Interviewer: What is the target, and where is the site?

Designer: It is a terpene synthase family protein from Rhodobacterales. The site is mostly helical, with aromatic and aliphatic side chains bordered by charged ones. Every structure and binding outcome here is computed, not measured.

Interviewer: The target sequence is: MARCYPNASLADLQWISDWVSWIFLFDDQNDEAKQQRETERLIEYRPLLLDIMRGGAAQDDNQMLQAWYDLWTRMRSKVNPDWLERLTQQHDDYFLACIWEASNRKAGIVPDTRSYLLQRLDSGAVYPCLTIIEFVRKLNLPENVLCHPVVRDLSRSANNLICWSNDIVSLEKEVKNGDVHNLVITLCKEHQISLQQAINKAVVMHDTEMERFEALIDQVPQFSKEIDIDLQTYIEGLKFWIQGNLDWSYESQRYRTTPSVRR

The starting minibinder, 75 residues long, is: MKKKKKLKKILKKVRKYLIENGYPIPVIKGIHIIYILMKQVDEDDVDKVIEVVLNFLKKNGLDFLYKLVKKIVKS

Predicted structure:
Amino acid sequence: MARCYPNASLADLQWISDWVSWIFLFDDQNDEAKQQRETERLIEYRPLLLDIMRGGAAQDDNQMLQAWYDLWTRMRSKVNPDWLERLTQQHDDYFLACIWEASNRKAGIVPDTRSYLLQRLDSGAVYPCLTIIEFVRKLNLPENVLCHPVVRDLSRSANNLICWSNDIVSLEKEVKNGDVHNLVITLCKEHQISLQQAINKAVVMHDTEMERFEALIDQVPQFSKEIDIDLQTYIEGLKFWIQGNLDWSYESQRYRTTPSVRR
Amino acid sequence: MKKKKKLKKILKKVRKYLIENGYPIPVIKGIHIIYILMKQVDEDDVDKVIEVVLNFLKKNGLDFLYKLVKKIVKS
Repeated sequence: MARCYPNASLADLQWISDWVSWIFLFDDQNDEAKQQRETERLIEYRPLLLDIMRGGAAQDDNQMLQAWYDLWTRMRSKVNPDWLERLTQQHDDYFLACIWEASNRKAGIVPDTRSYLLQRLDSGAVYPCLTIIEFVRKLNLPENVLCHPVVRDLSRSANNLICWSNDIVSLEKEVKNGDVHNLVITLCKEHQISLQQAINKAVVMHDTEMERFEALIDQVPQFSKEIDIDLQTYIEGLKFWIQGNLDWSYESQRYRTTPSVRR
Repeated sequence: MKKKKKLKKILKKVRKYLIENGYPIPVIKGIHIIYILMKQVDEDDVDKVIEVVLNFLKKNGLDFLYKLVKKIVKS
């Protein structure tokens, strides 16, 4: 049984911690970047980051590129090339979504809800997190299983649940900072409704998606004994990400010294 | 499983301390991701997760929490 056999090594767990730290620092720097140069920096960075994932070298004087180089040098020899290529593409989708958001900010554009929902699947770097479940749990899931419509929809639904709840919880901060890349803000503009009405709409969307996620679990087909065990472990990982994200959001609001954030 | 429960309590206390004392968001999120990872590893791997937590705390200059976690783990 894959989940029972390979113990995660210290090096593997350390890699994940370092990767998570890198992603959050990168995302934090994008939020704080100078507006007139944000888009240009991201466009410049994207090919450098992708090249490093594929074996290229980092510039000596750039600490973020050096940290990225260290991550991928440690990883490349340990993993299946098909898994790594999938993870590489998911990171590129994330970088492209970051560029899309930066371009909107520069142009003063509030995106329509449909466009936002499509890009939000990538802008949170959630798909890389879900693919890393396979690495942490030492799963051997074939591409045809991961691409099966029900399994793909499960992963997409988990992504939606994580990102939409983040948008609801972070709304006050994003309004204060003038950031329009938030589900509630796009709903507010699109439907010409109050902020509270848009919050209520977003909450209904999230609750409906949770019901859909649970229903999709019941529709997972049987493949083979070994695949089914690994797939159930993957689905457990999706549930842990959803619940862990909700726990984070709830606990963060309860322990802050600032005034309460309206939901 | 005793080790997992103890680690879970430790990580919740560390996160609470970081939030209450206004530490940077990336530091707090890092601890939270380690918590999620802890739920996905076997009891036999808990000591490895503890080492990751200690390395993370040391890397971020959180000497007080580093020493506190070491004491709690040994008790």

I need something at least as good as this first template. Does I33F clear that bar?

Designer: Yes, it is predicted to surpass it. On binder helix 2, isoleucine touches target V20, F24 and W241. Phenylalanine keeps V20 and W241 and trades F24 for target I16, probably filling this hydrophobic patch better. This design becomes the template.

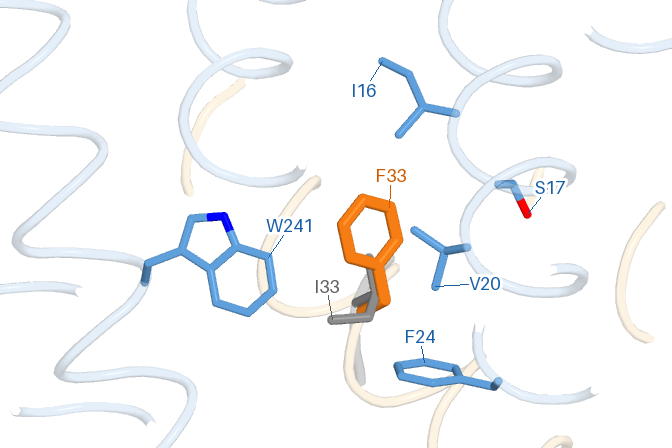
I33F beside target I16, V20, F24 and W241, with the old side chain gray, the new orange and target residues blue. Here and below, any dashes link polar atoms that lie close in one sampled model; some don't hold up in repeat predictions, and the text doesn't count them.

Interviewer: Assume F33A is introduced. Is binding predicted to drop?

Designer: Yes, sharply. No reliable binding arrangement emerges. A methyl group presumably cannot replace the ring against target I16, V20 and W241.

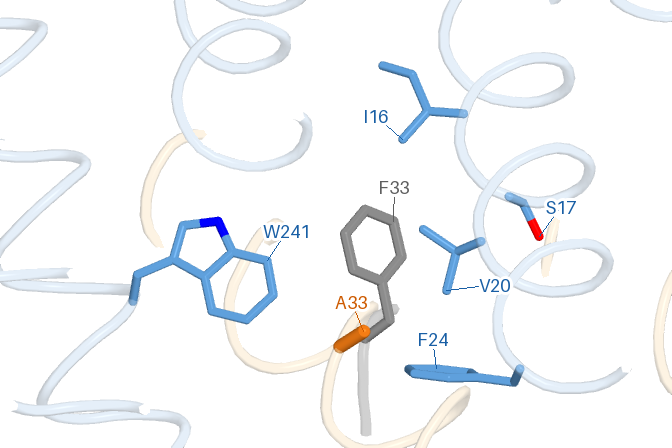
F33A laid onto the template's pose, near target I16, V20 and W241.

Interviewer: Is the I25E design a poorer binder than the template?

Designer: No, it is predicted to be better. On helix 2, isoleucine only grazes target K173, whereas glutamate forms a salt bridge with target R256. An acid seems to suit this basic neighborhood, and the mutation stays.

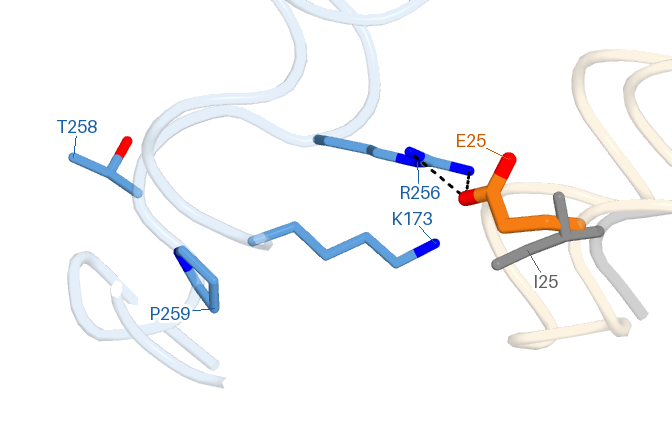
I25E with target K173 and R256.

Interviewer: Compare V41W with the template: which binds more tightly?

Designer: The template, in the prediction. This loop valine hardly reaches target L13, while tryptophan rests against target L13 and V136. Elsewhere, polar contacts appear, but binder I19 leaves target Y255. The contacts don't clearly explain the decline.

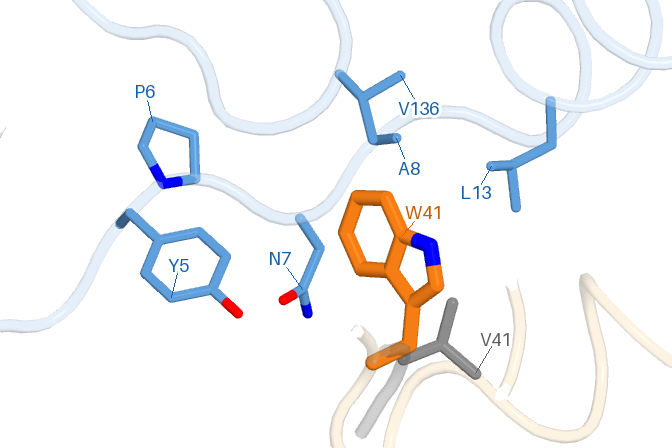
V41W with target L13 and V136.

Interviewer: Does K16T+I19M+E25F+I36V at least match the template?

Designer: No, it is predicted to fall far short, with no dependable placement. In the template, binder K16 and I19 on helix 1 meet target Y255. On helix 2, E25 pairs with target R256, and I36 sits against target W241 and G244. Losing the acid may hurt, but no single mutation can be blamed.

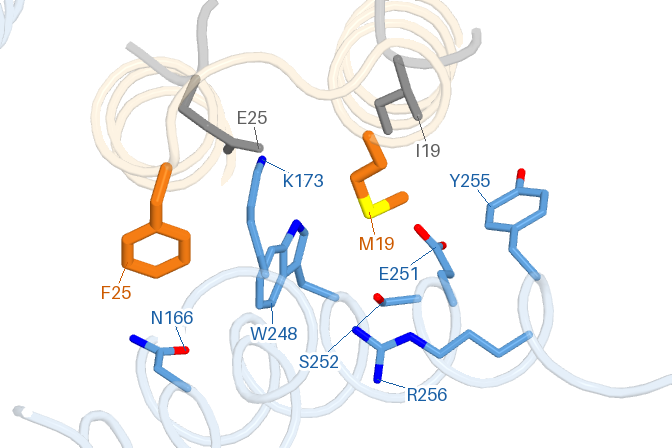
I19M and E25F near target W248, Y255 and R256.

Interviewer: With I19F, is binding predicted to drop?

Designer: No, it is predicted to stay about level. Phenylalanine keeps isoleucine's contacts with target Y255 and R256 but loses target W248. The larger ring brings no evident benefit, so the template keeps isoleucine.

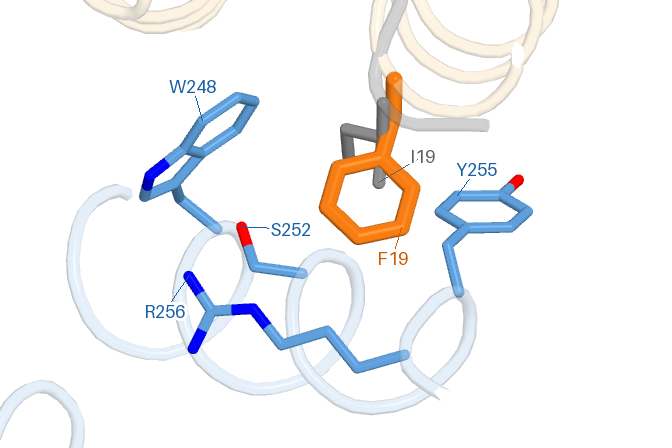
I19F with target W248, Y255 and R256.

Interviewer: Does R15M+K29I+H32L+D42Y make a poorer binder?

Designer: Yes, far poorer by prediction, and its position is uncertain. In the template, binder R15 on helix 1 pairs with target E251. On helix 2, K29 lies against target F24, and H32 hydrogen-bonds to the backbone of target G244. Binder D42, in a loop, has no consistent partner. Methionine and leucine cannot replace those polar links, which may contribute, but the effects are inseparable.

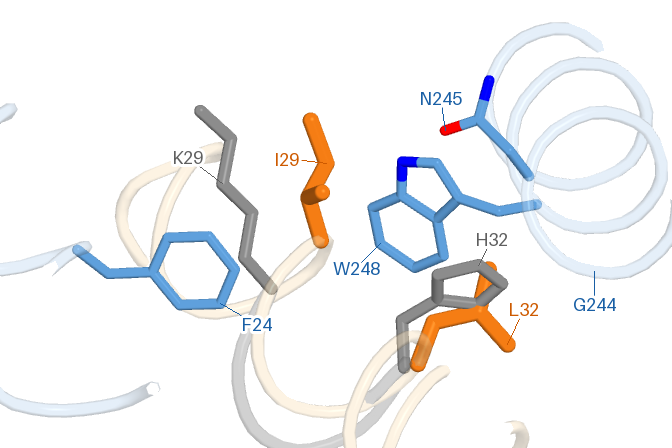
K29I and H32L laid onto the template's pose, near target F24, G244 and W248.

Interviewer: Which binds more tightly, F33P or the template?

Designer: The template, by a wide predicted margin. The variant finds no convincing fit. Proline removes the ring that meets target I16, V20 and W241 and, lacking a backbone amide hydrogen, probably disturbs helix 2 too.

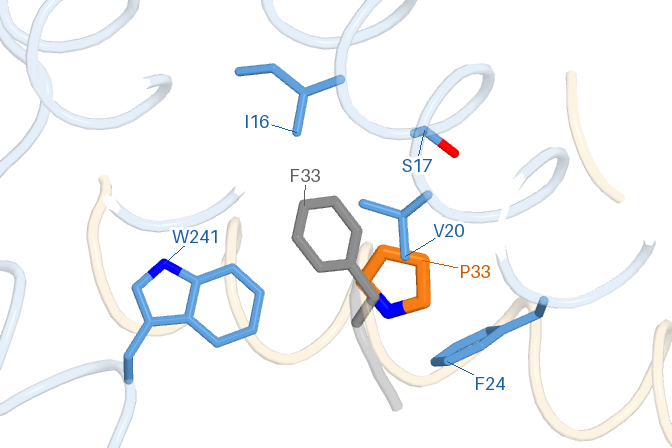
F33P with target I16, V20 and W241.

Interviewer: Is L37W at least as good as the template?

Designer: No, its predicted binding falls short. Leucine on helix 2 nestles against target L13, while tryptophan merely brushes target V136. Binder R15 also loses its salt bridge to target E251. The indole may be too bulky here.

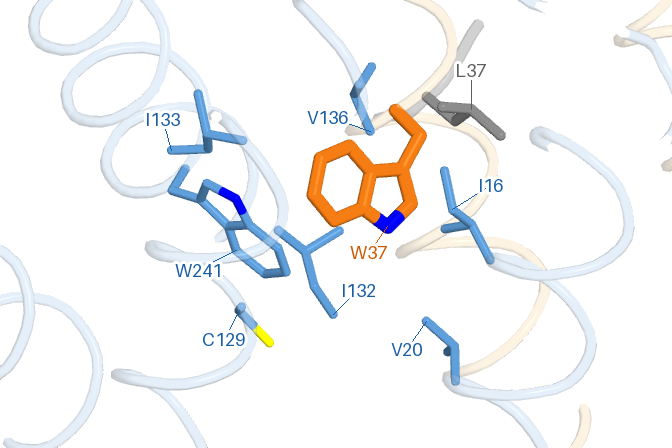
L37W with target I16, I133 and V136.

Interviewer: Suppose E25W goes in. Is binding expected to weaken?

Designer: Yes, it is expected to weaken. The salt bridge to target R256 gives way to glancing contact with target K173 and S252, and binder I28 leaves target W248. As with isoleucine, hydrophobic bulk seems less useful here than negative charge.

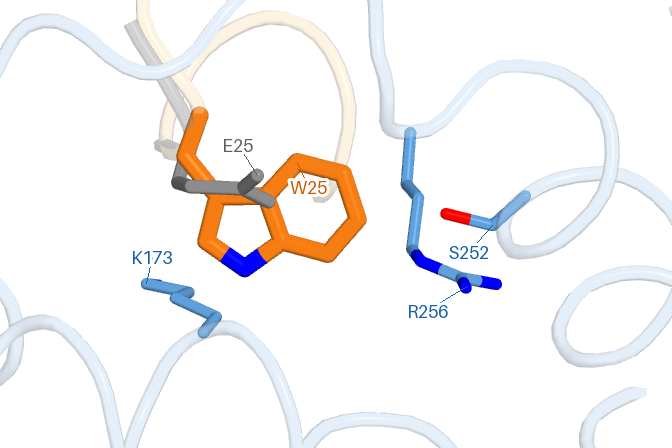
E25W with target K173, S252 and R256.

Interviewer: Is I34F a poorer binder than the template?

Designer: No, it is predicted to be far better, and it is carried forward. On helix 2, isoleucine scarcely reaches target S17, while phenylalanine lies against it. Binder K29 gains a salt bridge to target D27 and binder I31 meets target W248, although binder H32 loses its bond to target G244. The benefit may partly reflect the whole helix settling differently.

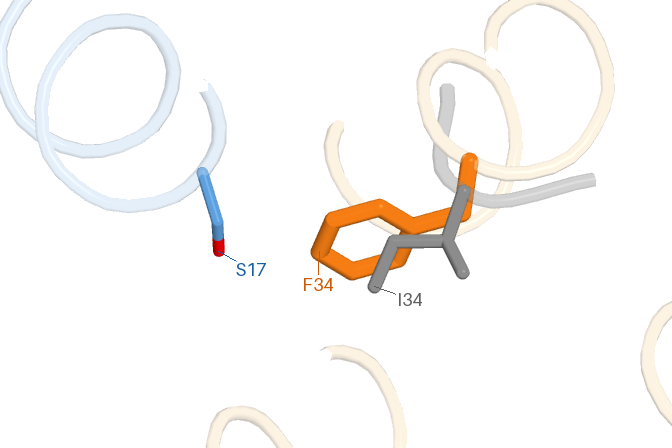
I34F with target S17.

Interviewer: Between K39M and the template, which binds more tightly?

Designer: K39M is predicted to, and becomes the template. Lysine on helix 2 touches target F240 and G244, while methionine keeps just F240. An uncharged chain plausibly suits that aromatic surface better, avoiding the cost of stripping water from a charge.

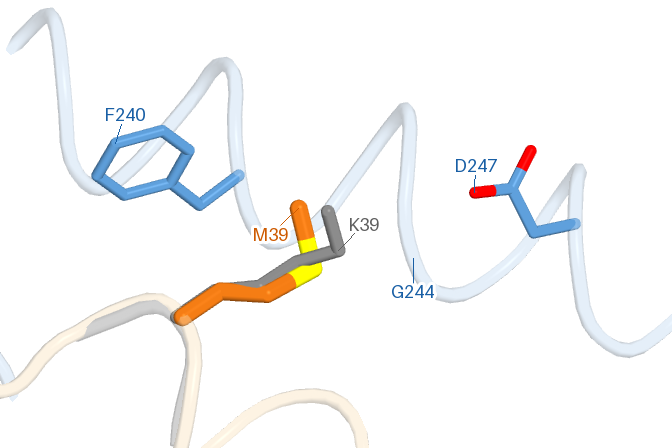
K39M with target F240, G244 and D247.

Interviewer: Does N55Y meet the template's standard?

Designer: No, it is predicted to fall far below it. Asparagine on helix 3 hydrogen-bonds to target Q14. Tyrosine spreads over target Q14, S17 and D18, bonding to D18. However, binder Y35 loses target G244 and D247, and binder Q40 loses target R137. Accommodating the ring may shift helix 2, outweighing the local gains.

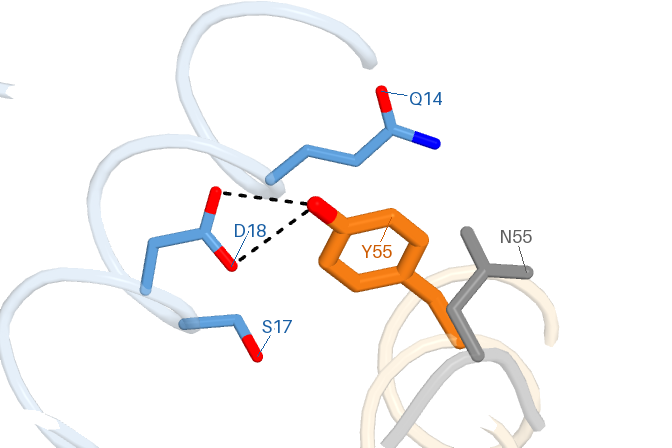
N55Y with target Q14, S17 and D18.

Interviewer: Assume G30M+F56Y+K59R+V73A is introduced. Does predicted binding drop?

Designer: No, it is predicted to rise, and all four are kept. On helix 2, glycine just skims target F24, whereas methionine covers target S17, V20, S21 and F24. On helix 3, position 56 remains marginal and arginine preserves the salt bridge to target D18. Position 73, on helix 4, has no lasting contact either way. Methionine looks the likeliest contributor, but this design cannot isolate it.

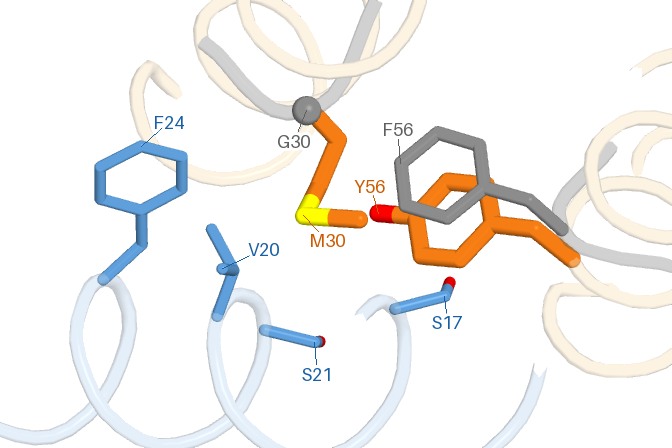
G30M and F56Y with target S17, V20, S21 and F24.

Interviewer: Does M30G alone make a poorer binder?

Designer: Yes, poorer in the prediction. Glycine gives up that broad contact and again only skims target F24, although binder F33 regains target W241 and binder F34 regains target S17. With the other three mutations unchanged, this supports a contribution from methionine itself, perhaps through both packing and helix stability.

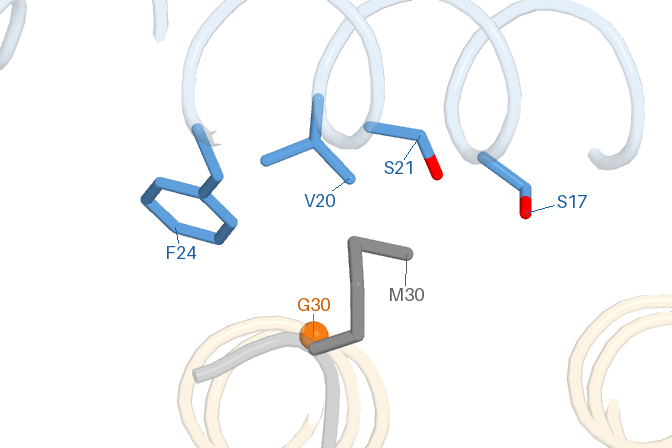
M30G with target S17, V20, S21 and F24.

Interviewer: Which design is best overall?

Designer: The one carrying I25E+G30M+I33F+I34F+K39M+F56Y+K59R+V73A. It is predicted to bind far better than the start, with a confidently modelled interface. Its sequence is: MKKKKKLKKILKKVRKYLIENGYPEPVIKMIHFFYILMMQVDEDDVDKVIEVVLNYLKRNGLDFLYKLVKKIAKS

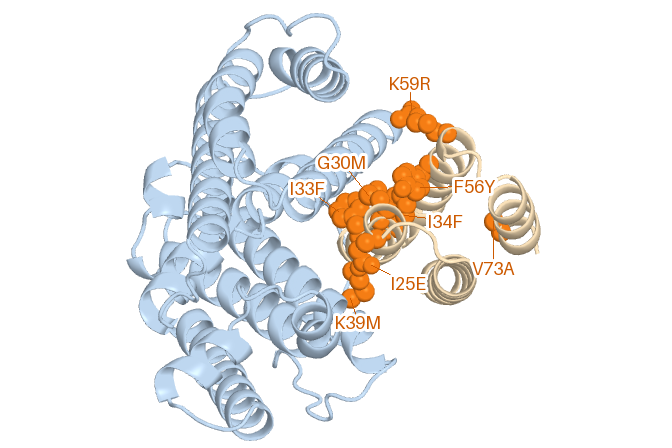
The final complex, target pale blue and binder pale orange, with side chains that differ from the start as orange spheres.

Interviewer: What does this target want from a binder?

Designer: The predictions favor a largely hydrophobic helix 2: M30 across target S17, V20, S21 and F24, F33 against target I16 and V20, a phenylalanine at 34, L37 against target L13, and M39 against target F240. Binder L11, R15, I31, H32 and Y35 gather around target W248, though none is tested alone.

Around that core, they favor polar partners: an acid at binder position 25, which ends up paired with target K173, and a compact N55 bonding to target Q14. Binder K8 and K12 also pair with target E251, and binder R59 with target D18.

They disfavor alanine or proline at binder position 33, glycine at 30, tryptophan at 25, 37 or 41, and tyrosine at 55. Extra bulk appears to pay only where there is room for it.